# Mutating an antibody Fv against a glyoxalase

The target was glyoxalase from Amycolatopsis: MTTTGITAVYLETHNWGKAAKFFQTLGYEIDFATDHNSGLLRNGDGPYLFIAEVPESRPIGTQLVLKTDSDVPPDVEVVSPFEDTHFGTREMTVRDSDGREWILQAGN

The starting Fv, numbered sequentially along each chain: VH: QITLKESGPTLVKPTQTLTLTCTVSGFLLKKRNVNWIRQPPGKALEWLGVIWGSGRTRYNAAFMSRLTITKDNSKNQVVLTMNNMDPVDTATYYCARGIGYFRRYPLDYWGQGTLVTVSS VL: DIQMTQSPSSLSASVGDRVTITCKASQDIDTYLAWYQQKPGKAPKLLIYDADILETGVPDRFSGSGYGTDFTFTISSLQPEDIATYFCQQNYNKPYTFGQGTKLEIK

In silico complex, binder last:
Amino acid sequence: MTTTGITAVYLETHNWGKAAKFFQTLGYEIDFATDHNSGLLRNGDGPYLFIAEVPESRPIGTQLVLKTDSDVPPDVEVVSPFEDTHFGTREMTVRDSDGREWILQAGN
Amino acid sequence: QITLKESGPTLVKPTQTLTLTCTVSGFLLKKRNVNWIRQPPGKALEWLGVIWGSGRTRYNAAFMSRLTITKDNSKNQVVLTMNNMDPVDTATYYCARGIGYFRRYPLDYWGQGTLVTVSS
Amino acid sequence: DIQMTQSPSSLSASVGDRVTITCKASQDIDTYLAWYQQKPGKAPKLLIYDADILETGVPDRFSGSGYGTDFTFTISSLQPEDIATYFCQQNYNKPYTFGQGTKLEIK
């Protein structure tokens, strides 16, 4: 499996509206928002942000998203296998040697 | 208001083909996935398959040889076709909308369900 | 396929009680678990997804926790309208599979 670099950052927040406003102040625009307190924000040609609300009781997390051109599972520890998204992409989660989780996103 | 409604025959004879239609409202089929799930009387729910906004499908391997899911985005309809029905396929059949990205794959809206009985 | 085992299969409790239902996966599913409520003759309703995220409009007396193989669903103070069957569902891998359900009744 080969990746082409970081394509997005998955960000958790305790308040979707406040998080979105913070990044809009920094030059991001909402590409779309979901009906589940989440959305995709873009700023030029850089990696996009997907921001999602989680309960106050859950520590917020951040995961980097790597773009891949492969449907073949990588030779690494897989946390969750490929799942199709409503955008026509596929995503999976893998774990590195330090226990850090990474999202792999494949195209159509 | 988001709704899903299953329609089709309530009685099917063994060996016949079942065709069920899920009519949706309040969202676009080109932007959301729709799943089919069934519940045999007194048993757990069984996931049958999904069609995504792109038209891509995935089926439960146990039903894959006789199951087809199609859709018409302009008619807001998703169609389940299941060949060679057997009395064990007697169940309530549901369609349900899913969320499909970043660890968010639940079925957030369900239809009321339709009971399909397979008997002579 | 990933097997989901719920316990108990039925439960009787009084209004105001704390109710706990457990769900065990046959393999590690991380947090890819949802909880549904199904009232007689009705479709399932999503209550909780990703193990502990409450669906919009769901009362906060409902909560979930867990990761890996062991998950817990809690009603902090049972209300009369909570009479239903409750199901867990894994969405870690296809086919998605469901627990057999827990029927909750009021004493």

Every structure and outcome here is a prediction from a modelled interface, not a measurement.

## Step 1: light-chain p.Tyr32Ser

Light-chain p.Tyr32Ser, in CDR-L1, ranked about level with the start. The tyrosine had only grazed target Thr93, and serine made no lasting contact, so the ring apparently contributed little. The starting design remained the running best.

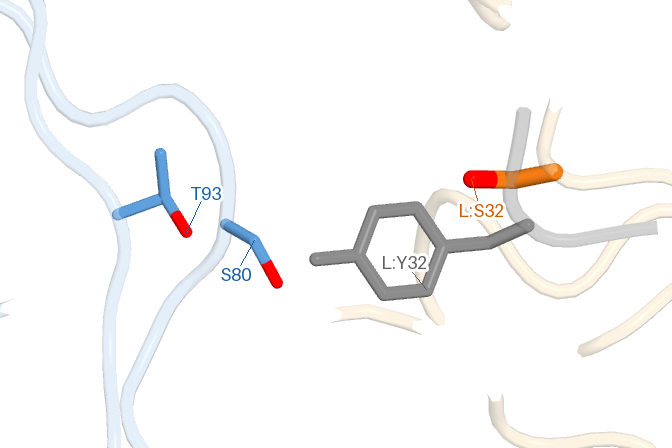
Light-chain p.Tyr32Ser, with the old side chain gray, the new one orange, and target Ser80 and Thr93 blue. Here and below, any dashes link polar atoms that lie close in one sampled model; the discussion ignores those that don't recur across predictions.

## Step 2: heavy-chain p.Ile99Leu

Heavy-chain p.Ile99Leu, in CDR-H3, left the ranking essentially unchanged and was not kept. Both isomers rested against target His36, which seemed to accept either hydrophobic shape. A backbone hydrogen bond gained between heavy-chain Gly100 and target His86 brought no evident advantage.

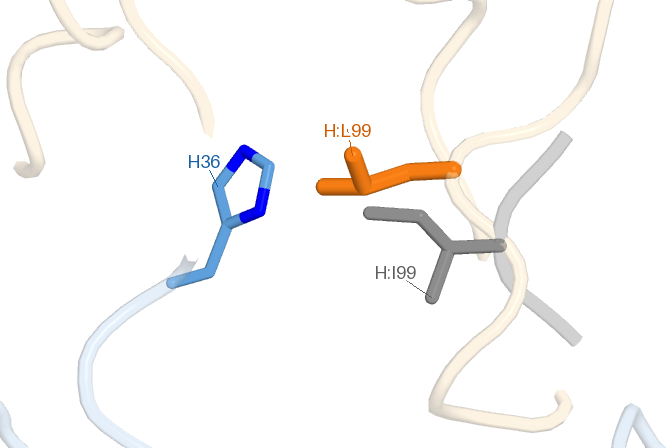
Heavy-chain p.Ile99Leu beside target His36.

## Step 3: heavy-chain p.Arg32Gly/p.Tyr105Met and light-chain p.Ile53Val/p.Tyr96Trp

Combining heavy-chain p.Arg32Gly/p.Tyr105Met with light-chain p.Ile53Val/p.Tyr96Trp gave a design that ranked worse and was dropped. Beforehand, heavy-chain Arg32 had formed a salt bridge with target Asp35 and leaned on His86, while heavy-chain Tyr105 hydrogen-bonded to target Glu91. Light-chain Ile53 had lain against target Pro55, and light-chain Tyr96 had brushed target Glu83. The variant could not be placed reliably on the target, so no single mutation could be blamed.

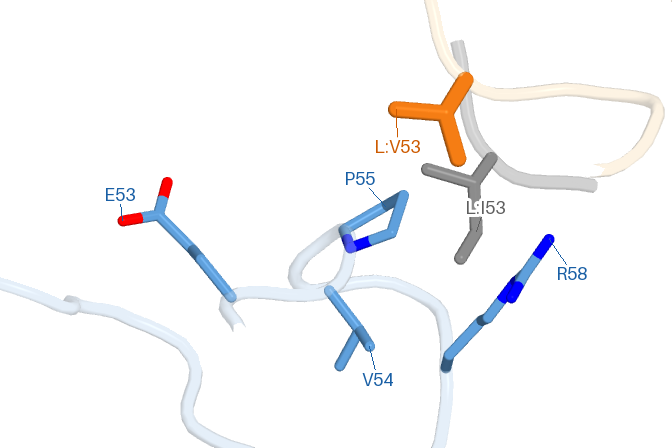
Light-chain p.Ile53Val with target Glu53, Val54, Pro55 and Arg58.

## Step 4: heavy-chain p.Asn33Asp/p.Phe102Met/p.Pro106Asp and light-chain p.Asn93Val

Heavy-chain p.Asn33Asp/p.Phe102Met/p.Pro106Asp with light-chain p.Asn93Val ranked better and became the running best. In heavy-chain CDR-H1, Asn33 had lacked a stable partner, whereas Asp33 sat against target His86 and hydrogen-bonded to it. A carboxylate is a good acceptor for a histidine NH.

In CDR-H3, Met102 kept the phenylalanine's contacts with target Tyr10 and Phe50 but gave up those with Glu91 and Ile103. Heavy-chain Asp106 just reached target His36, which proline had not engaged. In CDR-L3, Val93 settled against target Pro81 and Glu83, where asparagine had only skimmed Pro81.

The pose also shifted, and heavy-chain Arg58 gained a salt bridge with target Asp84. The improvement belonged to the mutations as a group.

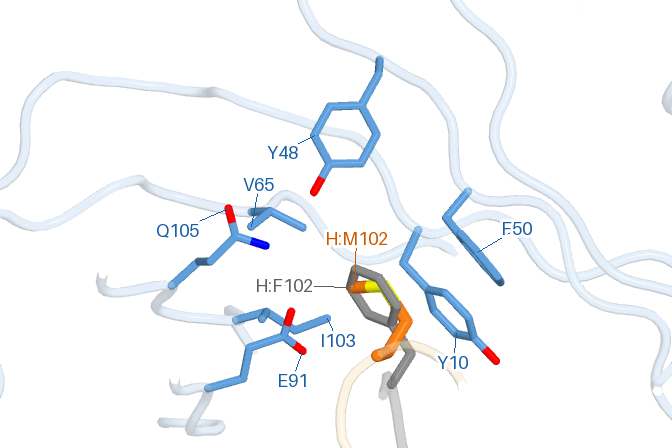
Heavy-chain p.Phe102Met among target residues including Tyr10, Phe50, Glu91 and Ile103.

## Step 5: light-chain p.Tyr49Phe

With light-chain p.Tyr49Phe, a framework mutation, the design ranked far worse and was discarded. Tyr49 had lain against target His36, and the variant yielded no dependable pose. Phenylalanine lacks only the hydroxyl, which suggests that this group mattered, although the contacts did not reveal why.

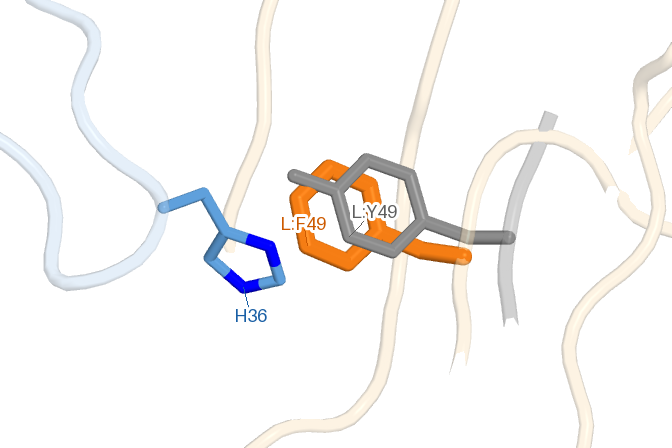
Light-chain p.Tyr49Phe beside target His36.

## Step 6: heavy-chain p.Gly100Tyr/p.Met102Arg/p.Tyr105Phe and light-chain p.Tyr92Phe

Heavy-chain p.Gly100Tyr/p.Met102Arg/p.Tyr105Phe plus light-chain p.Tyr92Phe ranked far worse, leaving the running best in place. In a shifted pose, heavy-chain Tyr100 touched target Thr34 and His86, and its backbone hydrogen bond moved from His86 to Thr34. Heavy-chain Phe105 still met target His86.

Heavy-chain Arg102 lost methionine's fit against target Tyr10 and Phe50, merely grazing Tyr10 and Glu12. Light-chain Phe92 stayed against target Ser80 and Pro81 but lost the hydrogen bond to the Val79 backbone. Either loss could have hurt, but neither was isolated.

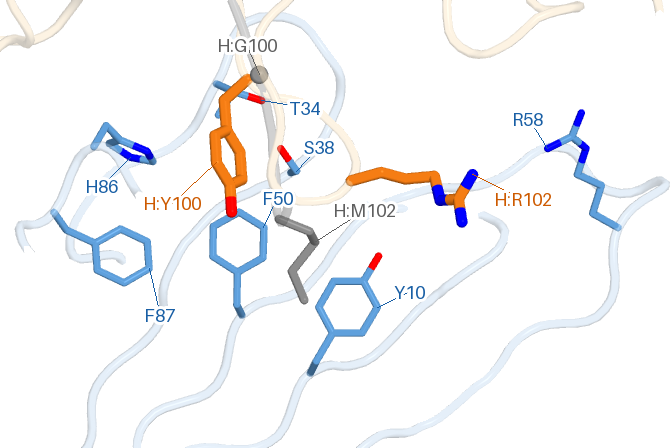
Heavy-chain p.Gly100Tyr/p.Met102Arg near target Tyr10, Thr34, Phe50 and His86, with the old binder overlaid on the new pose.

## Step 7: heavy-chain p.Leu107Ile

Heavy-chain p.Leu107Ile, in CDR-H3, ranked better and was carried forward. Neither side chain had a persistent target contact, so the effect was probably indirect, perhaps through isoleucine's branching near the backbone adjusting the loop. Next door, heavy-chain Asp106 gained a hydrogen bond to target His36. Heavy-chain Trp52 and Ile99 also reached target Thr85 and Thr34, respectively, while some packing against target Ala52 and Pro81 was lost.

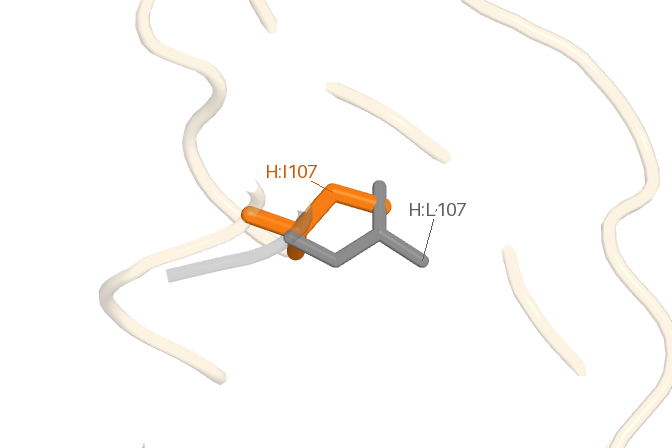
Heavy-chain p.Leu107Ile, with no target residue near enough to draw.

## Step 8: light-chain p.Asp52Phe

The design carrying light-chain p.Asp52Phe, in CDR-L2, ranked far worse and was set aside. Aspartate had formed a salt bridge with target Arg58, whereas the uncharged ring found no steady partner. Losing that charge pair was the likely cause, and heavy-chain contacts with target His36 and His86 slipped as well.

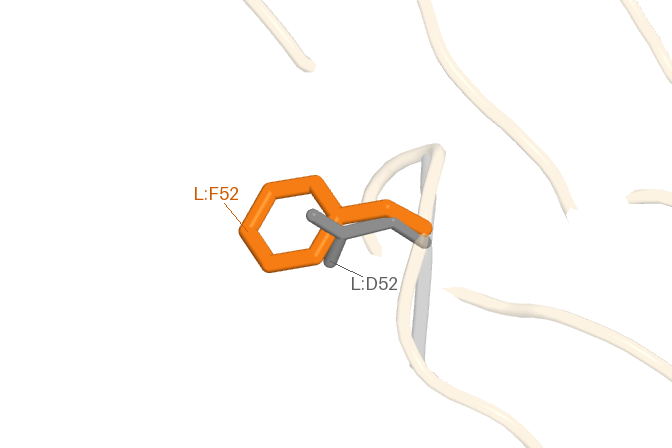
Light-chain p.Asp52Phe, with the old binder overlaid on the new pose and no target residue near enough to draw.

## Step 9: heavy-chain p.Trp52Thr/p.Arg56Met/p.Asp106Thr and light-chain p.Asp52Leu

Together, heavy-chain p.Trp52Thr/p.Arg56Met/p.Asp106Thr and light-chain p.Asp52Leu ranked far worse, and none was kept. In CDR-H2, Trp52 had covered target Asp84, Thr85 and His86, and Arg56 had touched target Gly88. The two replaced aspartates had supplied a hydrogen bond to target His36 and a salt bridge to target Arg58. No trustworthy pose emerged, plausibly because several anchors went at once.

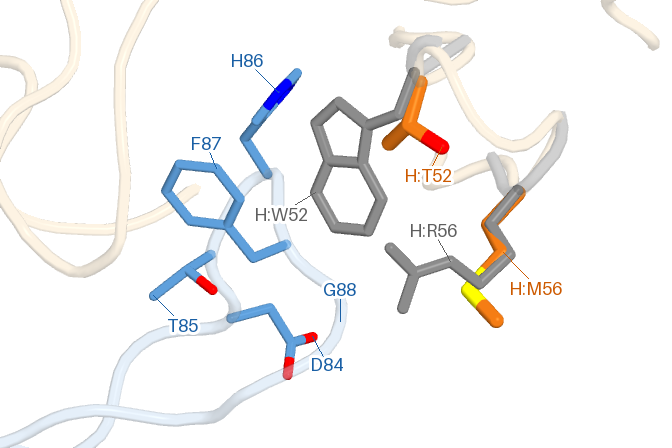
Heavy-chain p.Trp52Thr/p.Arg56Met overlaid on the earlier pose, beside target Asp84 through Gly88.

## Step 10: heavy-chain p.Asp106Asn

Heavy-chain p.Asp106Asn ranked far worse, so aspartate stayed. The similarly sized amide still rested on target His36 but no longer hydrogen-bonded to it, suggesting that this CDR-H3 site favored the stronger, charged acceptor. Farther away, light-chain Asp50 lost its salt bridge with target Arg58.

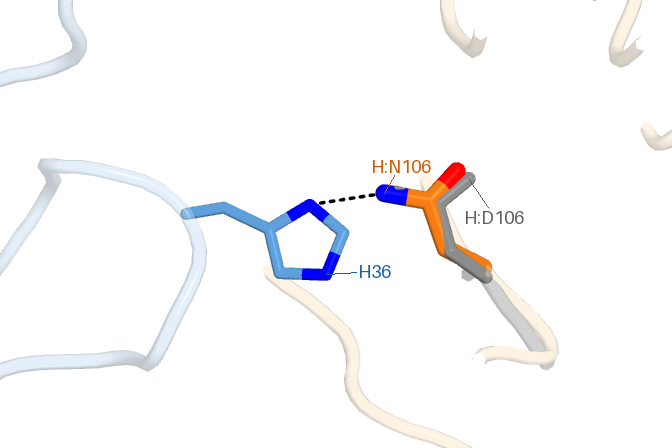
Heavy-chain p.Asp106Asn beside target His36.

## Step 11: heavy-chain p.Met102Phe

Restoring the original residue through heavy-chain p.Met102Phe ranked worse, and methionine was retained. The ring touched target Tyr48, Val65, Glu91 and Ile103 in addition to Tyr10 and Phe50, but heavy-chain Asp106 lost its hydrogen bond to target His36. Flexible methionine may have let the loop satisfy both sites, an advantage that broader packing did not replace.

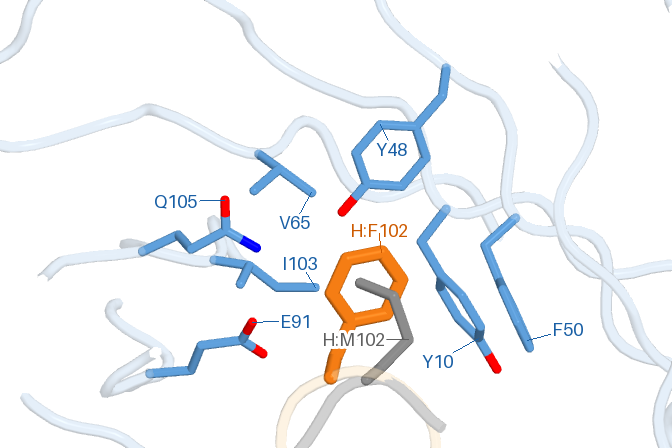
Heavy-chain p.Met102Phe among target residues including Tyr10, Tyr48, Phe50 and Val65.

## Step 12: heavy-chain p.Arg32Thr

Heavy-chain p.Arg32Thr, in CDR-H1, ranked better and joined the running best. Arginine had by then been hydrogen-bonding to the backbone of target Ala33, while threonine made no consistent contact. That bond was apparently dispensable, but the contacts did not explain the gain.

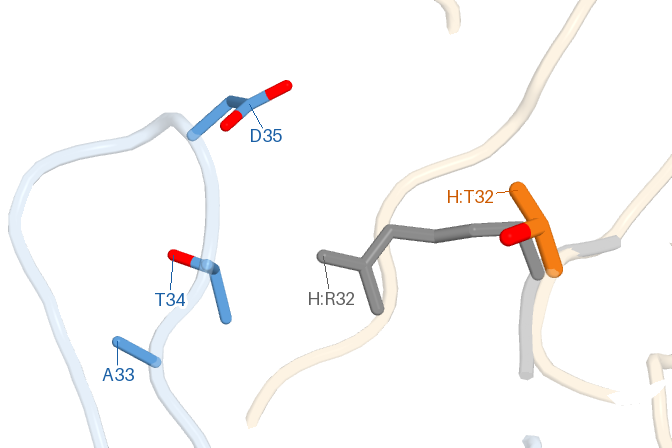
Heavy-chain p.Arg32Thr with target Ala33, Thr34 and Asp35.

## Step 13: light-chain p.Tyr92Thr

After light-chain p.Tyr92Thr, in CDR-L3, the design ranked far worse and was not pursued. Tyrosine had lain across target Ser80 and Pro81 and hydrogen-bonded to the Val79 backbone. The shorter threonine managed only a hydrogen bond to target Ser80, and heavy-chain Arg103 also lost contacts with that loop. A hydroxyl without the ring's reach seemed insufficient.

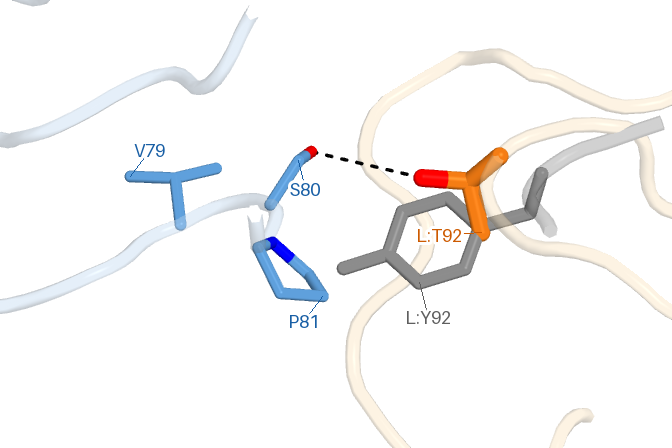
Light-chain p.Tyr92Thr with target Val79, Ser80 and Pro81.

## Step 14: heavy-chain p.Arg58Gly

Heavy-chain p.Arg58Gly, in CDR-H2, ranked far worse than the running best and was dropped. Removing the side chain erased a salt bridge with target Asp84. In the shifted pose, heavy-chain Arg56 took over that pairing but came close to target Arg90, a probable source of repulsion. Heavy-chain Asp33 also lost its hydrogen bond to target His86.

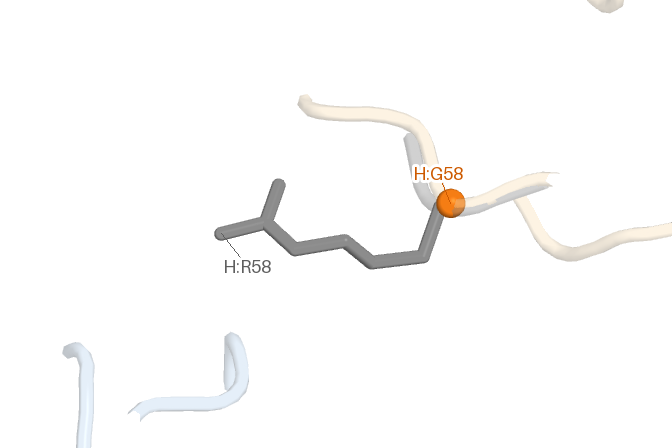
Heavy-chain p.Arg58Gly, with the old binder overlaid on the new pose and no target residue within drawing range.

## Step 15: heavy-chain p.Asp33Asn/p.Met102Arg/p.Asp106Leu and light-chain p.Val93Asn

The combination of heavy-chain p.Asp33Asn/p.Met102Arg/p.Asp106Leu and light-chain p.Val93Asn ranked far worse and was not adopted. Heavy-chain Asn33 only brushed target His86, and heavy-chain Leu106 met target His36 without a hydrogen bond. Heavy-chain Arg102 stayed on target Tyr10 and hydrogen-bonded to Gln63 but left Phe50. Light-chain Asn93 lost valine's faint contacts with target Pro81 and Glu83. The pose moved, and losing both aspartate–histidine bonds plausibly contributed, though the effects could not be separated.

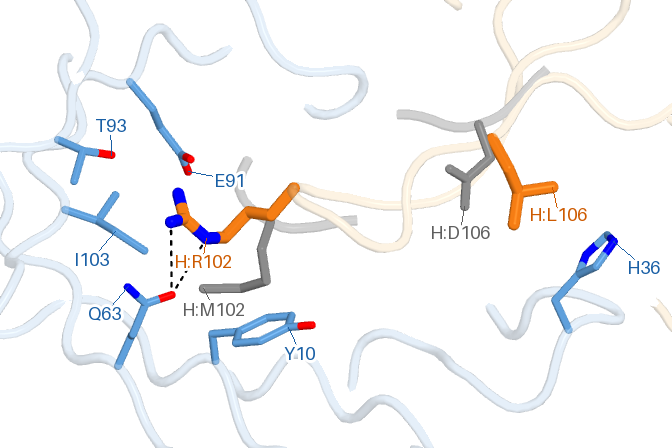
Heavy-chain p.Met102Arg/p.Asp106Leu near target Tyr10, His36 and Gln63, with the old binder overlaid on the new pose.

## The final design

The overall best came from step 12 and ranked far better than the start, with a confidently predicted interface. It carried heavy-chain p.Arg32Thr/p.Asn33Asp/p.Phe102Met/p.Pro106Asp/p.Leu107Ile and light-chain p.Asn93Val.

Its sequence: VH: QITLKESGPTLVKPTQTLTLTCTVSGFLLKKTDVNWIRQPPGKALEWLGVIWGSGRTRYNAAFMSRLTITKDNSKNQVVLTMNNMDPVDTATYYCARGIGYMRRYDIDYWGQGTLVTVSS VL: DIQMTQSPSSLSASVGDRVTITCKASQDIDTYLAWYQQKPGKAPKLLIYDADILETGVPDRFSGSGYGTDFTFTISSLQPEDIATYFCQQNYVKPYTFGQGTKLEIK

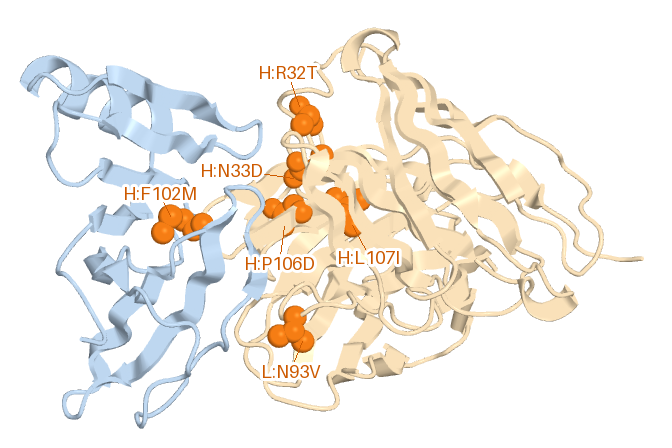
The final complex, with the target pale blue, the binder pale orange and side chains that differ from the start as orange spheres.

## What this target wants from a binder

The predictions favored carboxylates facing the target's histidines: heavy-chain Asp106 at His36, where even asparagine fell short, and heavy-chain Asp33 at His86, although that position was never changed alone. They also favored complementary charges, with heavy-chain Arg58 opposite target Asp84, and light-chain Asp52, alongside Asp50, opposite target Arg58.

Against target Tyr10 and Phe50, heavy-chain position 102 did best with flexible, hydrophobic methionine. Tyrosine was preferred at light-chain positions 49 and 92, facing target His36 and the Val79–Pro81 loop, respectively. Heavy-chain Trp52 and Arg103 made broad modelled contacts but were not tested individually. Without touching the target steadily, heavy-chain Thr32 and Ile107 each improved the ranking.

The predictions argued against breaking the salt bridges to target Asp84 and Arg58, trimming those tyrosines, or adding bulk at heavy-chain position 102 at the expense of the hydrogen bond to target His36.